The target is a PIN domain-containing protein from Alphaproteobacteria. Its modelled binding site is mostly helical, with adjoining loops, and mixes hydrophobic side chains with polar and charged ones.

Target sequence: MTPLLDTHVLVFLANHNAGRLPAPMLDAIDSAVQSPRVSVASLWEIALKVRAGKLAIDIPPPALPIYCRDMGFVTLPIASEHVLTELDLLPPTRDPFDRLLLAQAQVEGLRLMTLDRALVDHPLAWRAEA

The binder is an antibody Fv that starts as: VH: QVQLQESGPGLVKPSETLSLTCTVSGFSIIYNDWHWVRQAPGKGLEWLGVIRPLGITRYNTPFTSRLTISVDTSKNQFSLKLSSVTAADTAVYYCARSFWVYFDHWGQGTLVTVSS VL: EIVLTQSPDFQSVTPKEKVTITCRASQSVRYSLHWYQQKPDQSPKLLIKHATTLMSGIPSRFSGSGSGTDFTLTINSLEAEDAATYYCQQGYDKLTTFGQGTKLEIK

All structures and effects on binding described here are computed predictions, not laboratory measurements. Binder residues carry H: or L: for the heavy or light chain, target residues have no prefix, and numbering is sequential along each chain.

## Glutamate at H:31

Glutamate in place of H:Tyr31, in CDR-H1, is predicted to boost binding. The starting antibody cannot be placed reliably on the target, whereas this mutant can, with the glutamate just brushing Asp70 and Met71. Such faint contact explains little, so removing the bulky ring may be what helps. The mutant becomes the current lead.

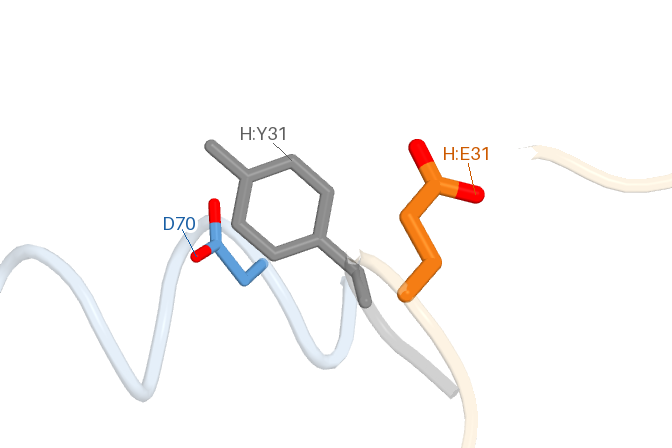
Glutamate (orange) in place of H:Tyr31 (gray), with target Asp70 (blue) and the old binder laid onto the new pose. Throughout, dashed lines are the polar contacts of just the one model drawn; some don't hold up in repeat predictions, and the text doesn't count them.

## Threonine at L:94

With threonine in place of L:Lys94, in CDR-L3, the mutant ranks far lower. The lysine hydrogen-bonds to the Asn15 backbone and lies against His16. A short, branched threonine probably cannot reach as far, and the binding pose becomes uncertain.

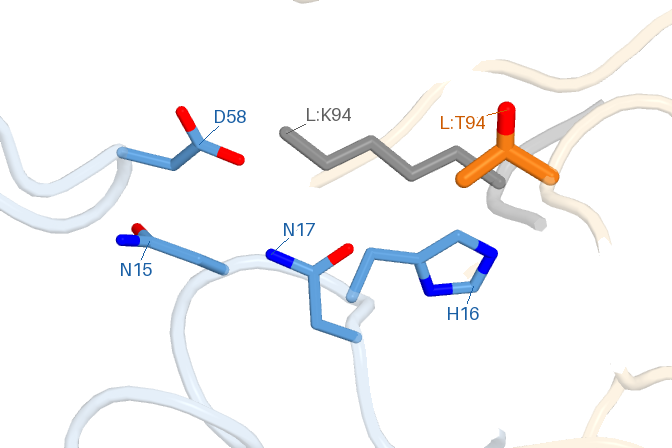
Threonine in place of L:Lys94, with target Asn15, His16, Asn17 and Asp58.

## Glutamine at L:92

Glutamine in place of L:Tyr92, also in CDR-L3, brings a large predicted loss. The tyrosine covers Gly19 and Arg20 and hydrogen-bonds to the latter, while the mutant has no dependable placement. Glutamine can also form hydrogen bonds, which suggests that the broad ring is what is missed.

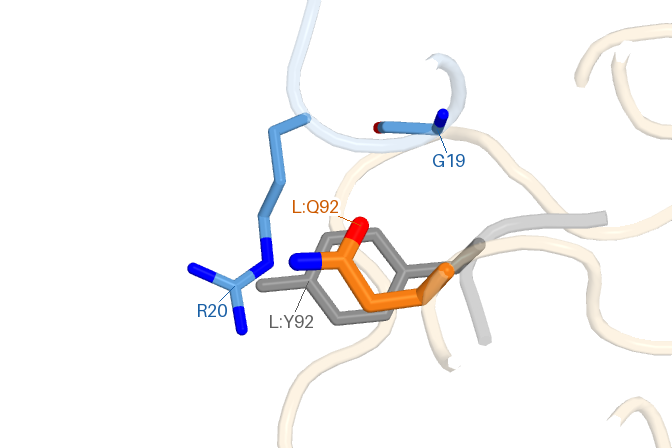
Glutamine in place of L:Tyr92, with target Gly19 and Arg20.

## Leucine at H:30

Leucine in place of H:Ile30, in CDR-H1, leaves predicted binding about the same. Both isomers only graze Asp70, so their branching seems to matter little. The current lead keeps isoleucine.

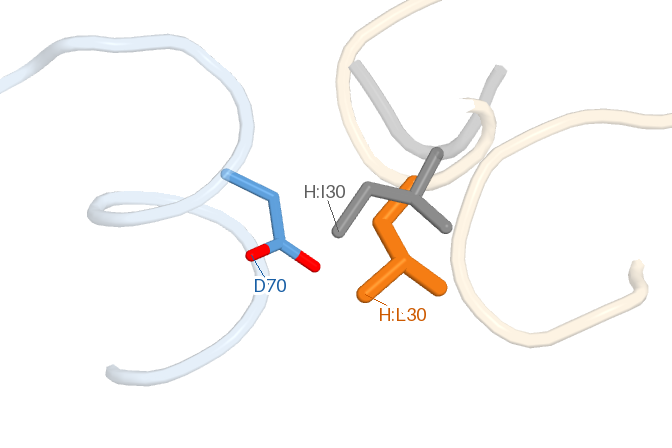
Leucine in place of H:Ile30, with target Asp70.

## Tryptophan at L:30

Tryptophan in place of L:Arg30, in CDR-L1, is computed to be unfavorable. The arginine donates a hydrogen bond to the Arg20 backbone, and with tryptophan the complex is poorly defined. Either the lost bond or the rigid bulk of the indole could be responsible.

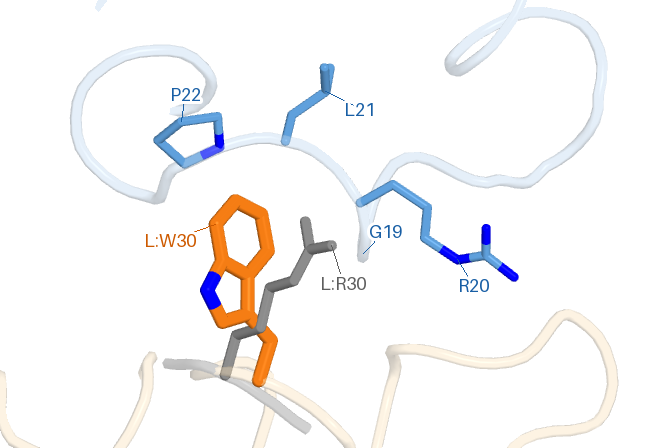
Tryptophan in place of L:Arg30, with target Gly19, Arg20, Leu21 and Pro22.

## Glutamine at L:94

For glutamine in place of L:Lys94, the predicted effect is negative. Glutamine preserves the contacts with the Asn15 backbone and His16, and adds packing and a hydrogen bond with Asn17. Elsewhere, H:Ile56 settles against Ile59, but H:Arg58 loses its hydrogen bond to His16. That loss, or the missing positive charge, may outweigh the additions.

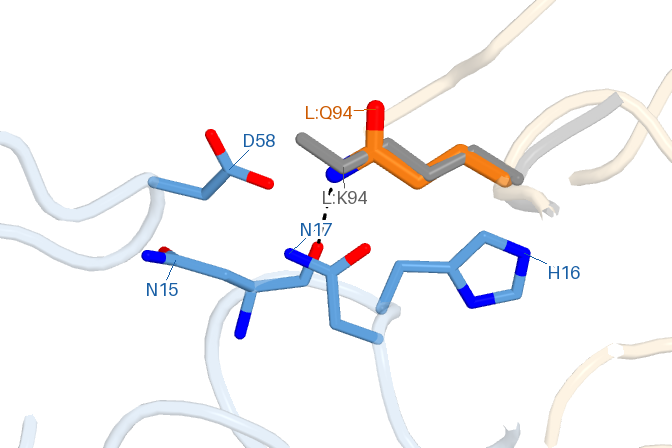
Glutamine in place of L:Lys94, with target Asn15, His16, Asn17 and Asp58.

## Leucine at L:94

Leucine in place of L:Lys94 is predicted to diminish binding sharply. Its side chain cannot hydrogen-bond to Asn15, and no reliable pose emerges. Taken with threonine and glutamine, this suggests a need for a long hydrogen-bond donor, preferably a charged one.

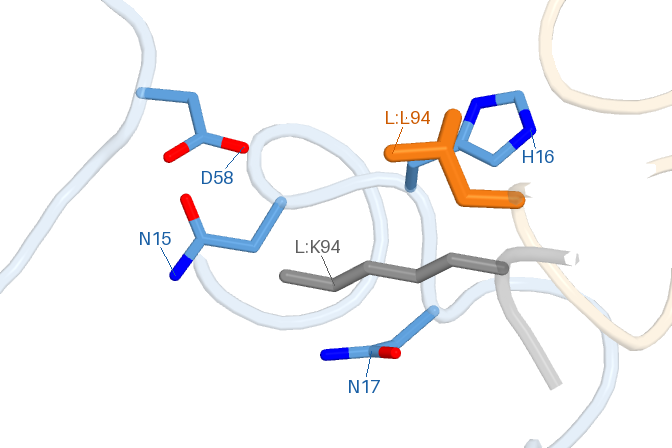
Leucine in place of L:Lys94, with target Asn15, His16, Asn17 and Asp58.

## Histidine at H:56

The mutant with histidine in place of H:Ile56, in CDR-H2, ranks much lower. Isoleucine makes only glancing contact with Asp58 and Ile59, yet the replacement leaves the antibody's placement unresolved. A polar ring may fit poorly here, though the contacts do not explain so large an effect.

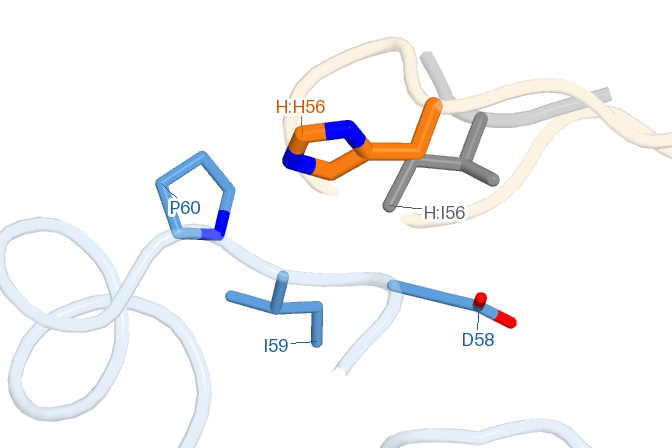
Histidine in place of H:Ile56, with target Asp58, Ile59 and Pro60.

## Leucine at H:101

Leucine in place of H:Val101, in CDR-H3, is computed to be strongly unfavorable. Valine nestles against Ala18 and Leu26, whereas the mutant lacks a well-defined pose. Since both residues are hydrophobic, leucine is probably too long for the space.

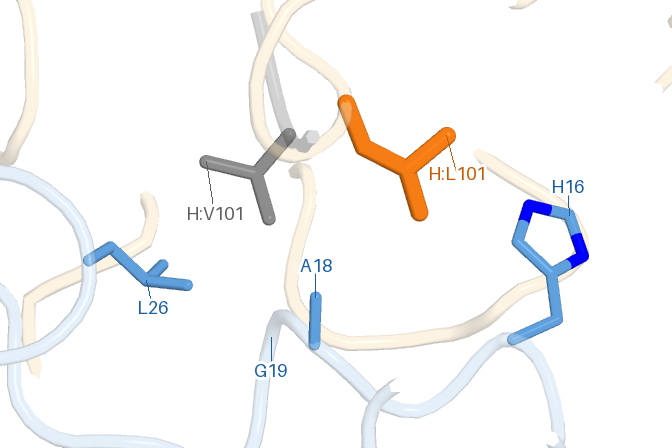
Leucine in place of H:Val101, laid onto the earlier design's pose, with target Ala18 and Leu26.

## Glycine at L:92

A large predicted loss follows from glycine in place of L:Tyr92. No side chain remains to meet Gly19 and Arg20, and the pose becomes doubtful. Glycine may also loosen the loop, but the missing ring would account for both this mutant and the glutamine one.

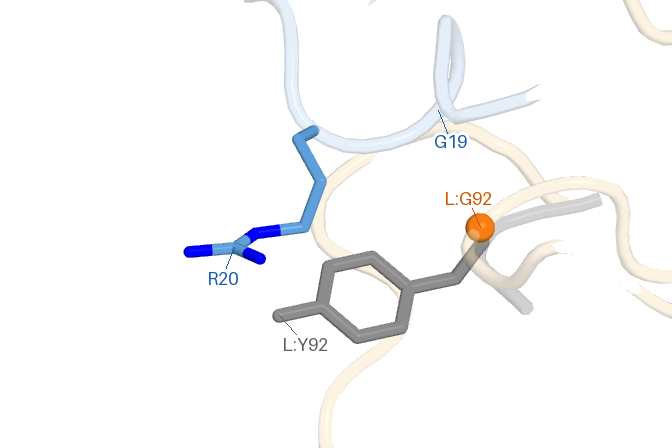
Glycine in place of L:Tyr92, with target Gly19 and Arg20.

## Methionine at H:101

With methionine in place of H:Val101, the predicted effect is strongly negative. Valine's fit against Ala18 and Leu26 again gives way to an uncertain complex. Even a flexible longer chain is poorly tolerated, which points to a tight space suited to a compact, branched residue.

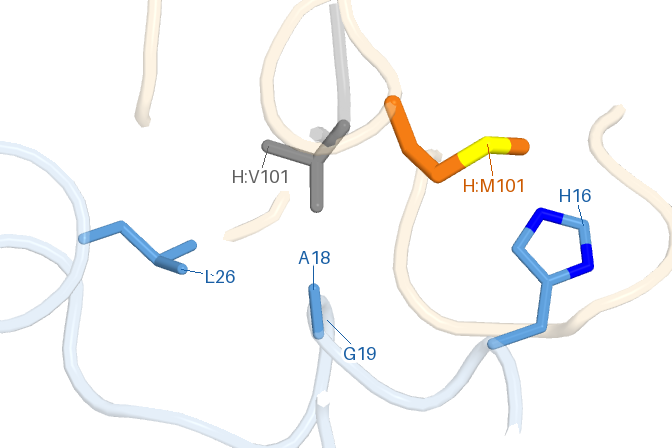
Methionine in place of H:Val101, laid onto the earlier design's pose, with target Ala18 and Leu26.

## Proline at L:30

Proline in place of L:Arg30 is computed to be roughly neutral. It gives up the bond to the Arg20 backbone and makes no lasting contact of its own, while H:Ile56 gains packing against Ile59. The bond therefore looks dispensable, making bulk the likelier problem with tryptophan. Arginine stays in the current lead.

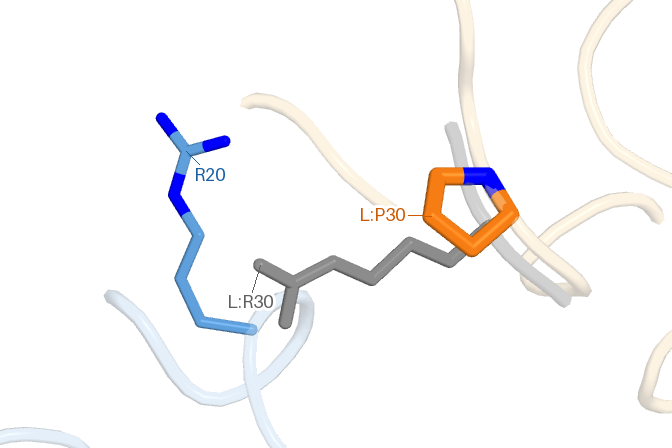
Proline in place of L:Arg30, with target Arg20.

## Arginine at H:99

Arginine in place of H:Phe99, in CDR-H3, is predicted to boost binding greatly. Phenylalanine sets a nonpolar ring against the acidic Asp30. Arginine instead forms a salt bridge with it, and also rests against Met71 and hydrogen-bonds to that residue's backbone. Elsewhere, H:Pro53 gains packing with Tyr67 and Met71, while L:Tyr92 loses its packing with Gly19. Giving the carboxylate a charged partner probably drives the improvement, and this mutant becomes the current lead.

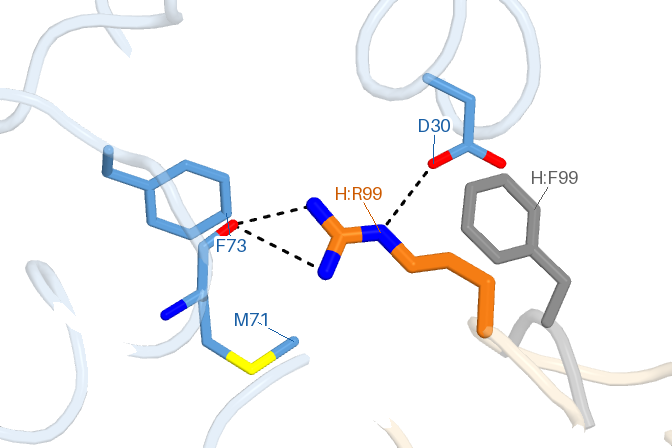
Arginine in place of H:Phe99, with target Asp30, Met71 and Phe73.

## Histidine at H:52

Histidine in place of H:Arg52, in CDR-H2, ranks about level with the current lead. It still leans on His16 but lacks arginine's hydrogen bond to the Leu13 backbone. H:Pro53 loses its packing with Tyr67 and H:Arg58 its hydrogen bond to His16, perhaps offset by new contact between H:Ile56 and His16. The replacement is not carried forward.

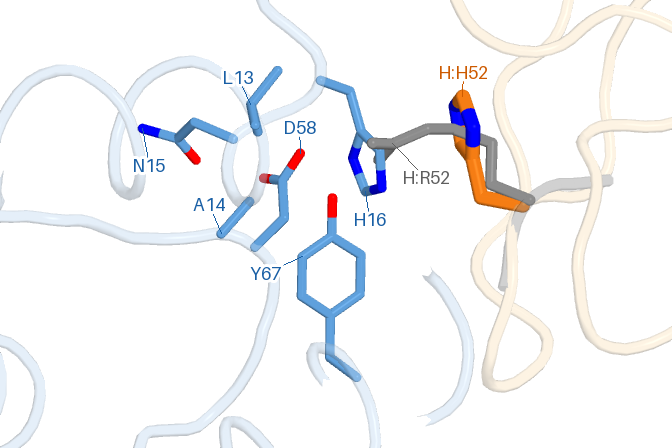
Histidine in place of H:Arg52, with target Leu13, His16 and Tyr67.

## Glycine at H:31

Glycine in place of H:Glu31 yields a predicted gain. Like glutamate, it only skims Asp70 and Met71, so the contacts offer no clear reason. The progression from tyrosine through glutamate to glycine suggests that smaller is better here, and removing a negative charge near Asp70 may also help. This mutant is now the current lead.

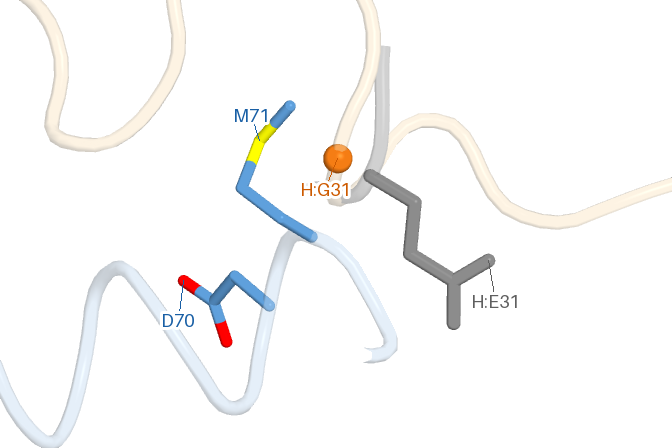
Glycine in place of H:Glu31, with target Asp70 and Met71.

## Alanine at L:93

Predicted binding is essentially unchanged with alanine in place of L:Asp93, in CDR-L3. The aspartate's marginal contact with Arg20 disappears, and L:Arg30 now sits close to that similarly charged residue, apparently at little cost. Aspartate is retained.

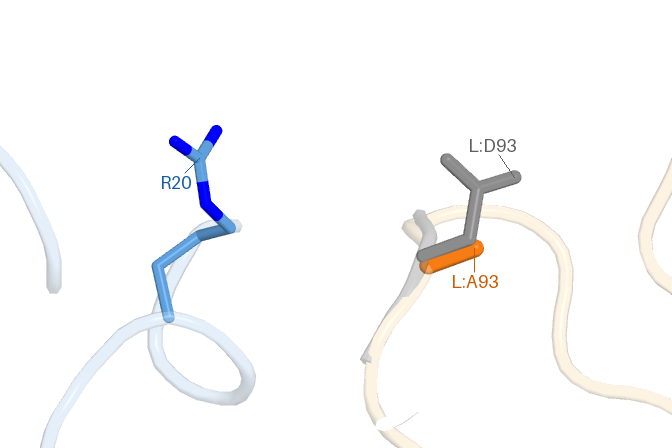
Alanine in place of L:Asp93, with target Arg20.

## The resulting design

The best design overall has glycine in place of H:Tyr31 and arginine in place of H:Phe99. It ranks far higher than the start, and its interface is predicted with confidence.

Final sequence: VH: QVQLQESGPGLVKPSETLSLTCTVSGFSIIGNDWHWVRQAPGKGLEWLGVIRPLGITRYNTPFTSRLTISVDTSKNQFSLKLSSVTAADTAVYYCARSRWVYFDHWGQGTLVTVSS VL: EIVLTQSPDFQSVTPKEKVTITCRASQSVRYSLHWYQQKPDQSPKLLIKHATTLMSGIPSRFSGSGSGTDFTLTINSLEAEDAATYYCQQGYDKLTTFGQGTKLEIK

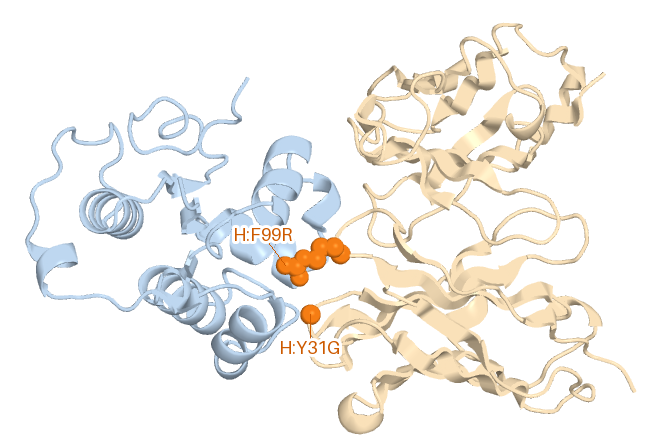
The whole final complex, with the target pale blue, the binder pale orange and the side chains that differ from the start as orange spheres.

## What the target wants

In CDR-H3, the predictions favor arginine at H:99 to pair with Asp30 and a compact valine at H:101 against Ala18 and Leu26. Between them, H:Trp100 lies across Leu13, Ala18, Leu26 and Met71 and hydrogen-bonds to Asp30, though no mutant tests it. In CDR-L3, they favor tyrosine's ring at L:92 against Arg20, and a long, positive donor at L:94 reaching Asn15 and His16.

Other untested positions follow the same pattern in the model. H:Arg58 and the framework residue L:Lys49 form salt bridges with Asp58 and Asp27 respectively, L:His50 hydrogen-bonds to Asp27, and H:Pro53 and H:Leu54 cover hydrophobic surface around Tyr67.

At the margin, the predictions prefer a minimal residue at H:31 and tolerate some variation at H:30, L:30 and L:93, as they do histidine at H:52. They disfavor longer side chains at H:101, phenylalanine facing Asp30, histidine at H:56, bulky rings at H:31 or L:30, loss of the L:92 ring, and short or nonpolar residues at L:94.